Researcher: The target is a bacterial helix-turn-helix domain-containing protein.

Target sequence: MSGTLVTVEQAAEQLKLHPKTVIRYIRQGRLPATRIGKAYRIERARLDEFAGVTSGHTDAGRAVRTTCIVDIPHTTREDAARITTVLNAAAMTGDAATSPLQIDTAFDPLAGSLKVVLIGSPSDAARLLDMLHLLLDSRP

Starting minibinder: SRDALRRLIDFLRQYNPDLADQLQEAIDNGASAREMAQILEDNFDEWAGKGMFDAIAMEIKRELALMN

Computed backbone of the complex, before any changes:
Amino acid sequence: MSGTLVTVEQAAEQLKLHPKTVIRYIRQGRLPATRIGKAYRIERARLDEFAGVTSGHTDAGRAVRTTCIVDIPHTTREDAARITTVLNAAAMTGDAATSPLQIDTAFDPLAGSLKVVLIGSPSDAARLLDMLHLLLDSRP
Amino acid sequence: SRDALRRLIDFLRQYNPDLADQLQEAIDNGASAREMAQILEDNFDEWAGKGMFDAIAMEIKRELALMN
């Protein structure tokens, strides 16, 4: 079980970065973190995964790719556009050298349905699916 | 809906807990949707980066607009 949490300083030591750089990655959404009090806490598993992507390298992040196909019925054209825009924003990273999450959406106006295809690491896909769930939960 | 807004703020806390705390405090103190939208705008530099922060902020703004 990977319930271990580390501080920003510990993450910075592992990544060989300054703590301010780690905080910037957290604020950019590239390194998920939980706040306890005034301090950020990072799950060890998320840090290890991020370390693989940041080092430009490891097979762990590239060796496992997940393809998710999500069919969303009863979607207006306006909601389809909103969901597409938000998911694309959430998938963007600042680093072009990594293998980013690939997103493709297709709206069928006759059926009133939206198909979303996500291709990426399991953790990236999980984060995007969490965001998608929030988007669907927040529809009027 | 207020439930959707609270869930978005809780999700935001994973990425920017200071901003999430400010928004939650504003809700607890009875802030209007306009006042909460101003909190987002006042903190633009902290959330206007890339990725998940932008997506969450876009949705919070949408929920605030729907409340009024």

Modeller: All structures and binding effects here come from structure prediction, so they are plausible estimates rather than measurements.

Researcher: Binder Y15, in helix 1, grazes target R27 and R127. What does Y15L do?

Modeller: Predicted affinity is lower. The mutant cannot be placed reliably on the target, so it is only a guess that leucine lacks the reach of the aromatic ring.

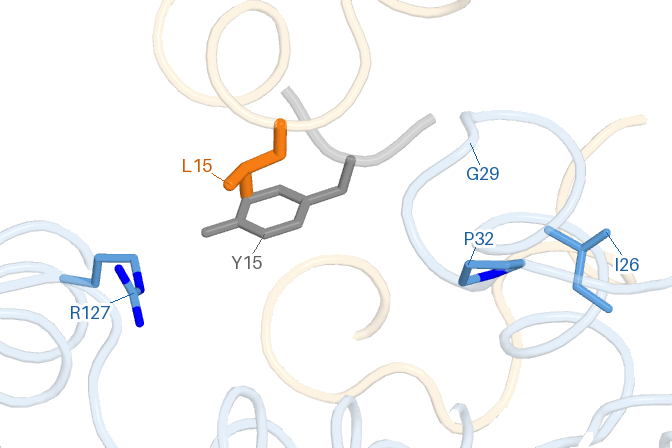
Y15L, with the old side chain gray, the new one orange, and target I26, G29, P32 and R127 blue. Throughout, dashed lines are the polar contacts of just the one model drawn; the discussion ignores those that don't recur across predictions.

Researcher: Its neighbour Q14 has no lasting contact with the target. How does Q14S fare?

Modeller: It ranks about level with the parent sequence, so the swap is not kept. The binding pose is uncertain, but glutamine may have had little to contribute.

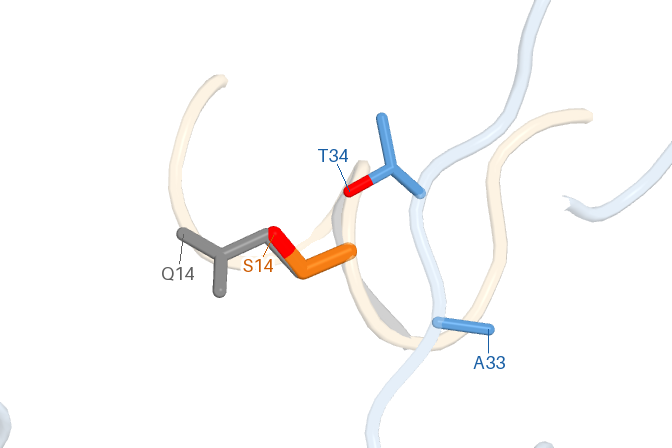
Q14S laid onto the parent's pose, with target A33 and T34.

Researcher: In binder helix 4, A55 rests against target A90 and M131. What about A55W?

Modeller: That swap is predicted to impair binding. No dependable pose emerges, though an indole may be too bulky for the space a methyl group occupies.

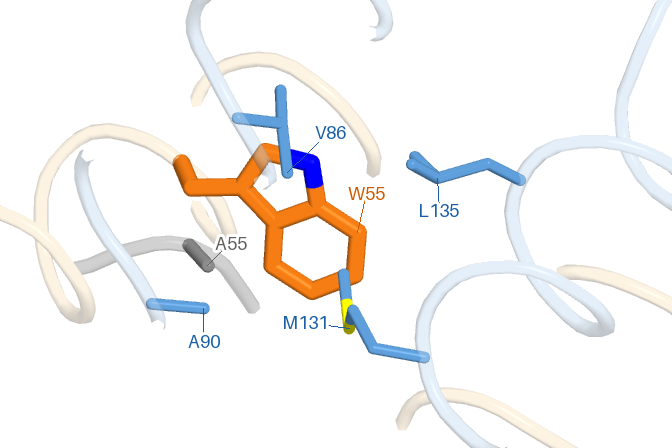
A55W laid onto the parent's pose, with target V86, A90, M131 and L135.

Researcher: Further along that helix, R62 lies against target R82, although both are positive. And R62I?

Modeller: It ranks worse, and its contacts are uncertain. Losing a long side chain may cost more than relieving the repulsion gains.

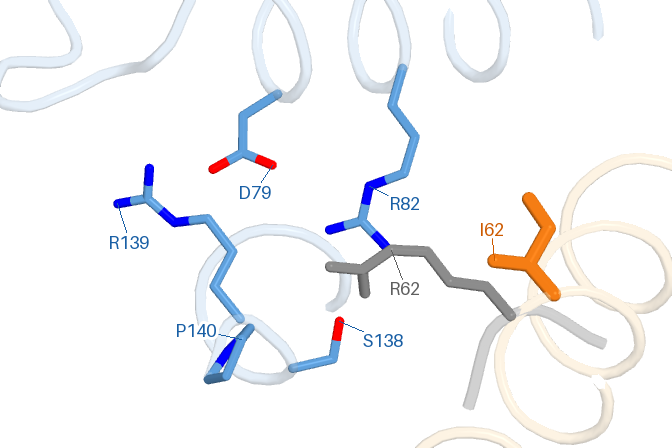
R62I, with target D79, R82, S138, R139 and P140.

Researcher: Binder M58, also in helix 4, brushes target T85, V86 and A89. Does M58I matter?

Modeller: Predicted affinity is essentially unchanged, so M58 stays. The placement is unresolved, but one hydrophobic side chain may stand in for another here.

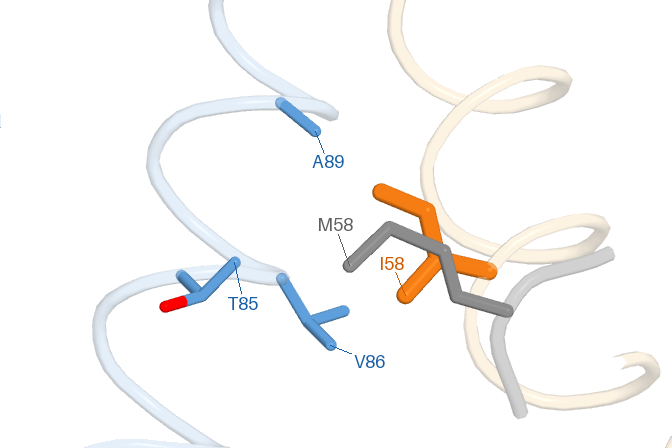
M58I, with target T85, V86 and A89.

Researcher: What about M58Q, at that same lightly touching position?

Modeller: This mutant ranks worse. Its pose is also doubtful, but the contrast with isoleucine suggests that the position prefers a nonpolar group to an amide.

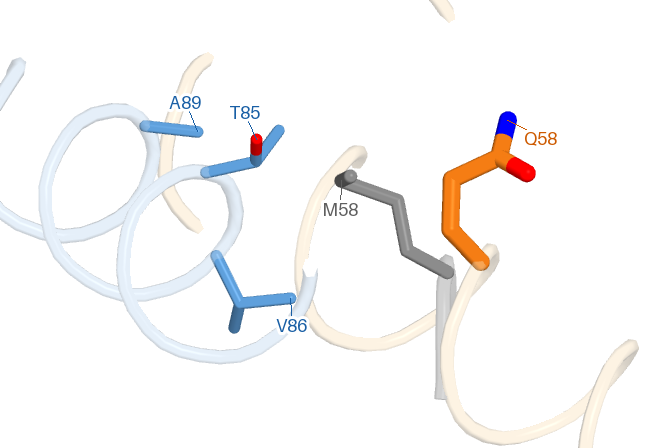
M58Q, with target T85, V86 and A89.

Researcher: Back at binder A55, against target A90 and M131, how does A55L do?

Modeller: Predicted affinity is lower, with no trustworthy pose to inspect. Since leucine and tryptophan are both hydrophobic and both lose to alanine, limited room is the likely reason.

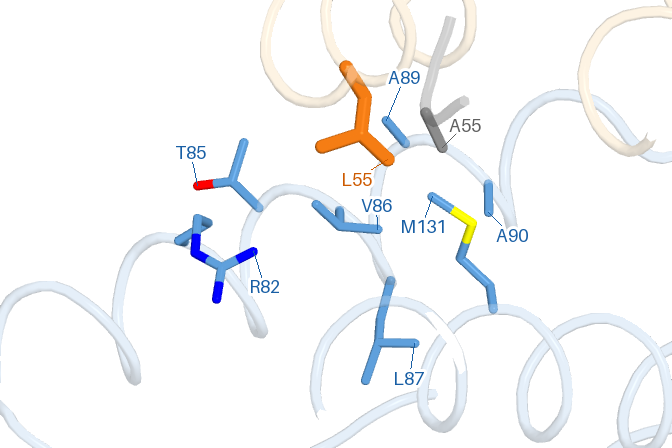
A55L, with target residues including V86, A89, A90 and M131.

Researcher: E46, in binder helix 3, has no regular partner on the target. What happens with E46A?

Modeller: The ranking hardly moves, and the starting design remains the parent sequence. The mutant's placement is unclear, but the carboxylate seems dispensable.

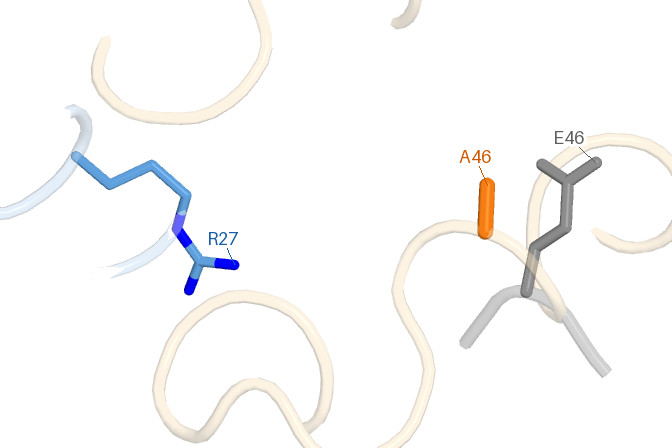
E46A, with target R27.

Researcher: L8, in binder helix 1, sits against target L134. What does L8K do?

Modeller: Predicted affinity is far higher, and this becomes the parent sequence. K8 still meets target L134, while the pose shifts and binder E59 loses contact with target M131. Lysine's hydrocarbon stem may preserve the packing while its charged tip favors a different orientation, but the contacts alone don't explain so large a gain.

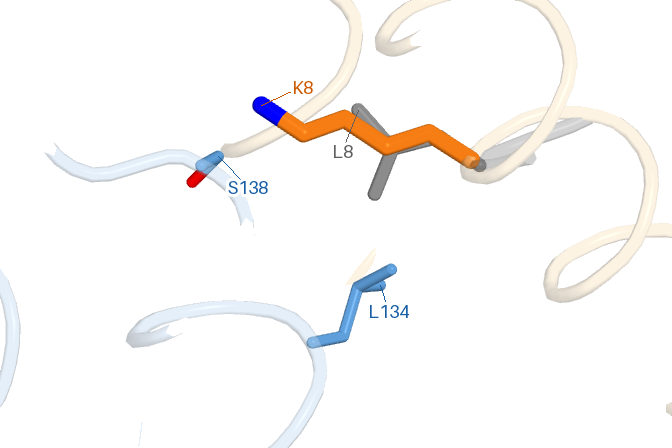
L8K, with the old binder laid onto the new pose beside target L134 and S138.

Researcher: With K8 in place, what about D45S? That helix 3 aspartate makes no consistent target contact.

Modeller: It ranks about the same and is not carried forward. Serine doesn't engage the target either, which probably explains the indifference.

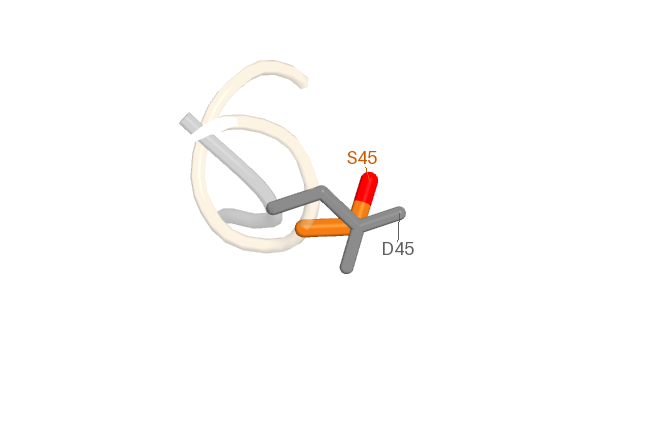
D45S, with the old binder laid onto the new pose and no target residue near enough to draw.

Researcher: Binder A4, early in helix 1, also lacks a stable contact. How does A4M fare?

Modeller: The swap is predicted to improve binding and joins L8K in the parent sequence. M4 lies against target D137 and S138, and binder R7 gains contact with target L134. The longer, flexible side chain probably extends the interface to a surface that alanine cannot reach.

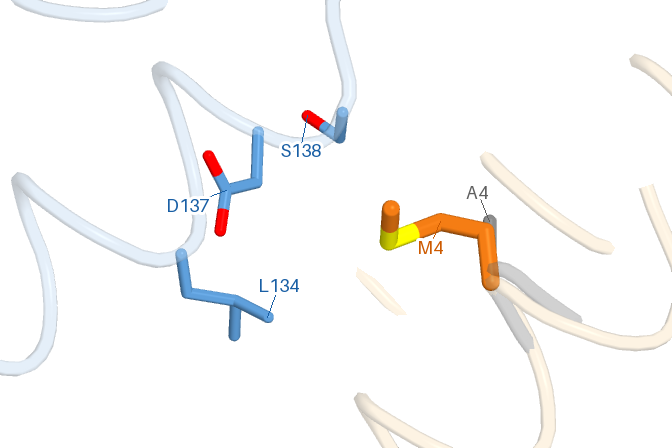
A4M, with the old binder laid onto the new pose beside target L134, D137 and S138.

Researcher: F53, in binder helix 4, only skims target R27. What comes of F53A?

Modeller: It ranks better, making A4M/L8K/F53A the parent sequence. A53 has no persistent target contact, but the pose shifts. Binder A55 gains contact with target M131, binder K8 is no longer close to the like charge of target R82, and binder E59 loses target V86. Removing the ring may let the helices settle more favorably.

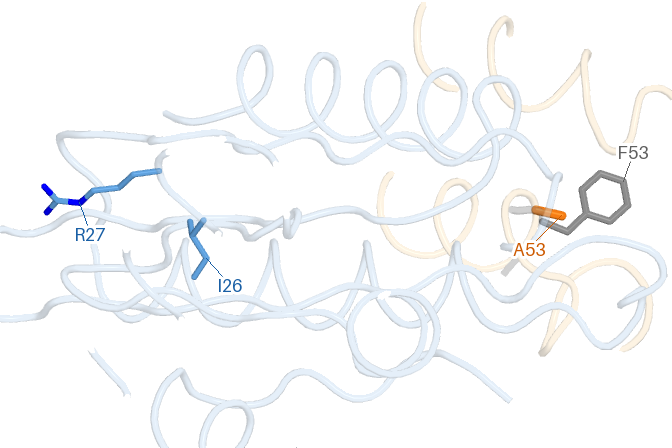
F53A, with target I26 and R27.

Researcher: Binder M4 now rests on target D137 and S138. What about M4K?

Modeller: Predicted affinity is lower, so M4 stays. Lysine makes only glancing contact with target D137, S138 and R139, although binder M58 picks up target V86. No salt bridge from K4 to D137 appears, suggesting that close packing is what this position offers.

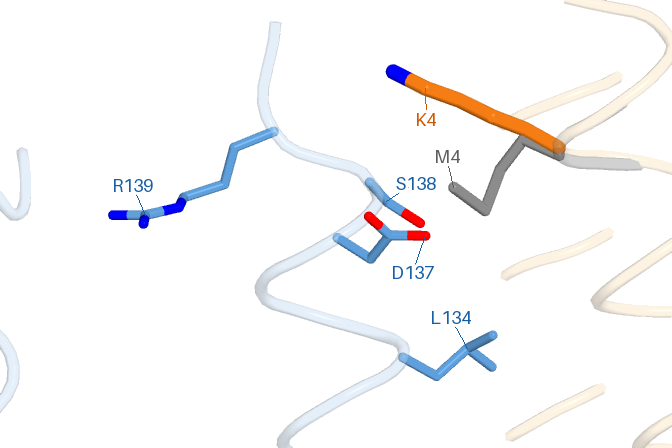
M4K, with target L134, D137, S138 and R139.

Researcher: I60, in binder helix 4, has no sustained contact with the target. And I60M?

Modeller: That mutant ranks far worse. Methionine doesn't engage the target either, so the contacts offer no explanation. Isoleucine might support the binder's own helix packing.

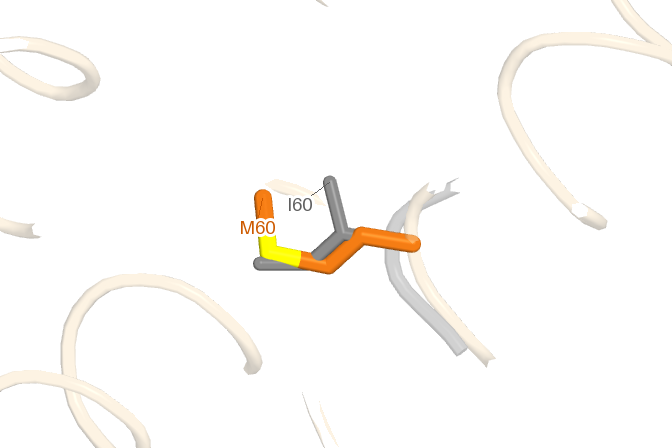
I60M, with no target residue near enough to draw.

Researcher: R7, in binder helix 1, touches target L134 and D137 and forms a salt bridge with the latter. What does R7W do?

Modeller: It is predicted to impair binding severely. Tryptophan keeps the L134 contact but loses the bridge, and binder M4 also loses D137. New contacts from binder M58 to target V86 and binder E59 to target L134 don't compensate. The charge pair probably anchors this end of helix 1.

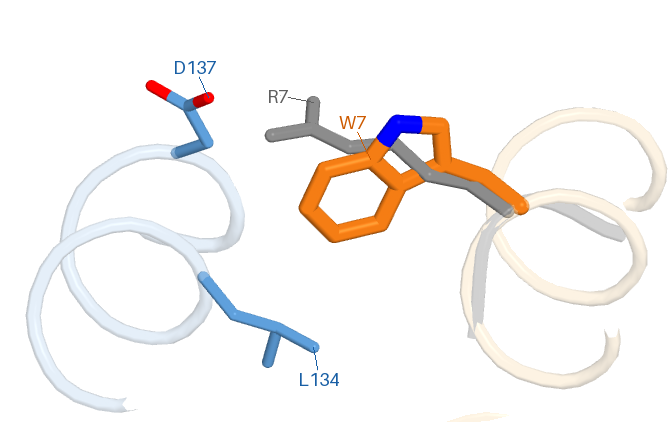
R7W, with the old binder laid onto the new pose beside target L134 and D137.

Researcher: In the current parent sequence, R62 lies against target R82 and hydrogen-bonds to the backbone of target S138. How does R62S fare?

Modeller: Predicted affinity is far lower. Serine holds neither contact, and binder K8 is again near the positive charge of target R82. The side chain is presumably too short to span the gap.

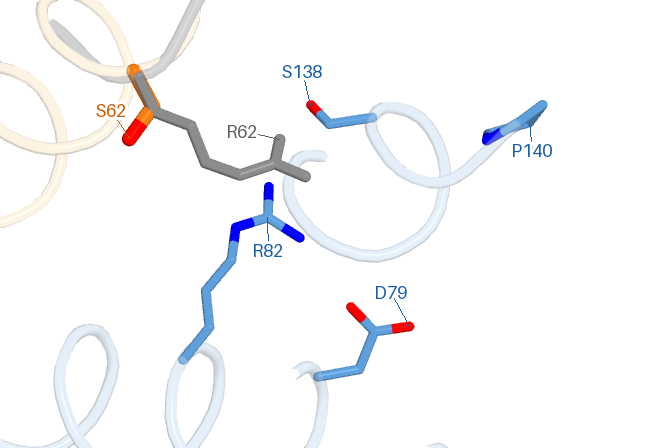
R62S, with target D79, R82, S138 and P140.

Researcher: And R62W, replacing that same arginine between target R82 and S138?

Modeller: It ranks about even with the parent sequence, so R62 stays. Tryptophan lies against target R82, S138 and P140. Binder I56 gains target M131 and binder M58 gains target T85, while binder K8 comes close to R82. Broad packing may offset the lost hydrogen bond, which suggests that reach matters more than charge here.

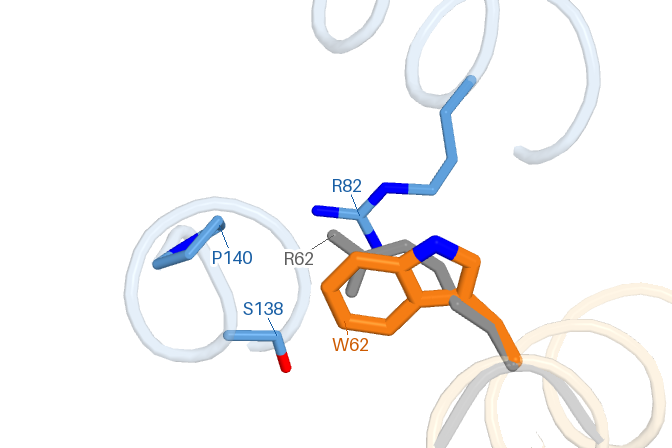
R62W, with the old binder laid onto the new pose beside target R82, S138 and P140.

Researcher: Which design is best overall?

Modeller: A4M/L8K/F53A ranks far better than the start, and its interface is predicted with confidence.

Its sequence is: SRDMLRRKIDFLRQYNPDLADQLQEAIDNGASAREMAQILEDNFDEWAGKGMADAIAMEIKRELALMN

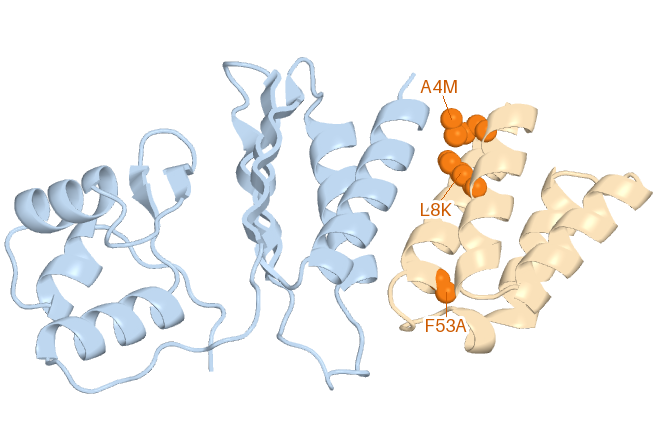
The whole final complex, with the target pale blue, the binder pale orange, and the A4M/L8K/F53A side chains as orange spheres.

Researcher: What does this target want from a binder?

Modeller: The predictions favor two helices covering the nonpolar patch formed by target V86, A90, M131, L134 and L135, with salt bridges at its edges. On binder helix 1, that means methionine at 4 against target D137 and S138, arginine at 7 paired with D137, and lysine rather than leucine at 8 beside target L134. Tyrosine at 15 meets target R127, and binder F11 covers target D130, M131 and L134.

On binder helix 4, they favor a small residue at 55, alanine over phenylalanine at 53, a nonpolar side chain at 58, isoleucine at 60, and a large side chain, arginine or tryptophan, at 62. Binder M52 touches target A90, R127 and M131, and binder E59 pairs with target R82. Those two and F11 are never swapped, so their importance rests on modelled contacts alone.

The predictions argue most strongly against tryptophan at 7, methionine at 60 and serine at 62, and also against lysine at 4. On less certain structural grounds, they disfavor bulk at 55, leucine at 15, glutamine at 58 and isoleucine at 62.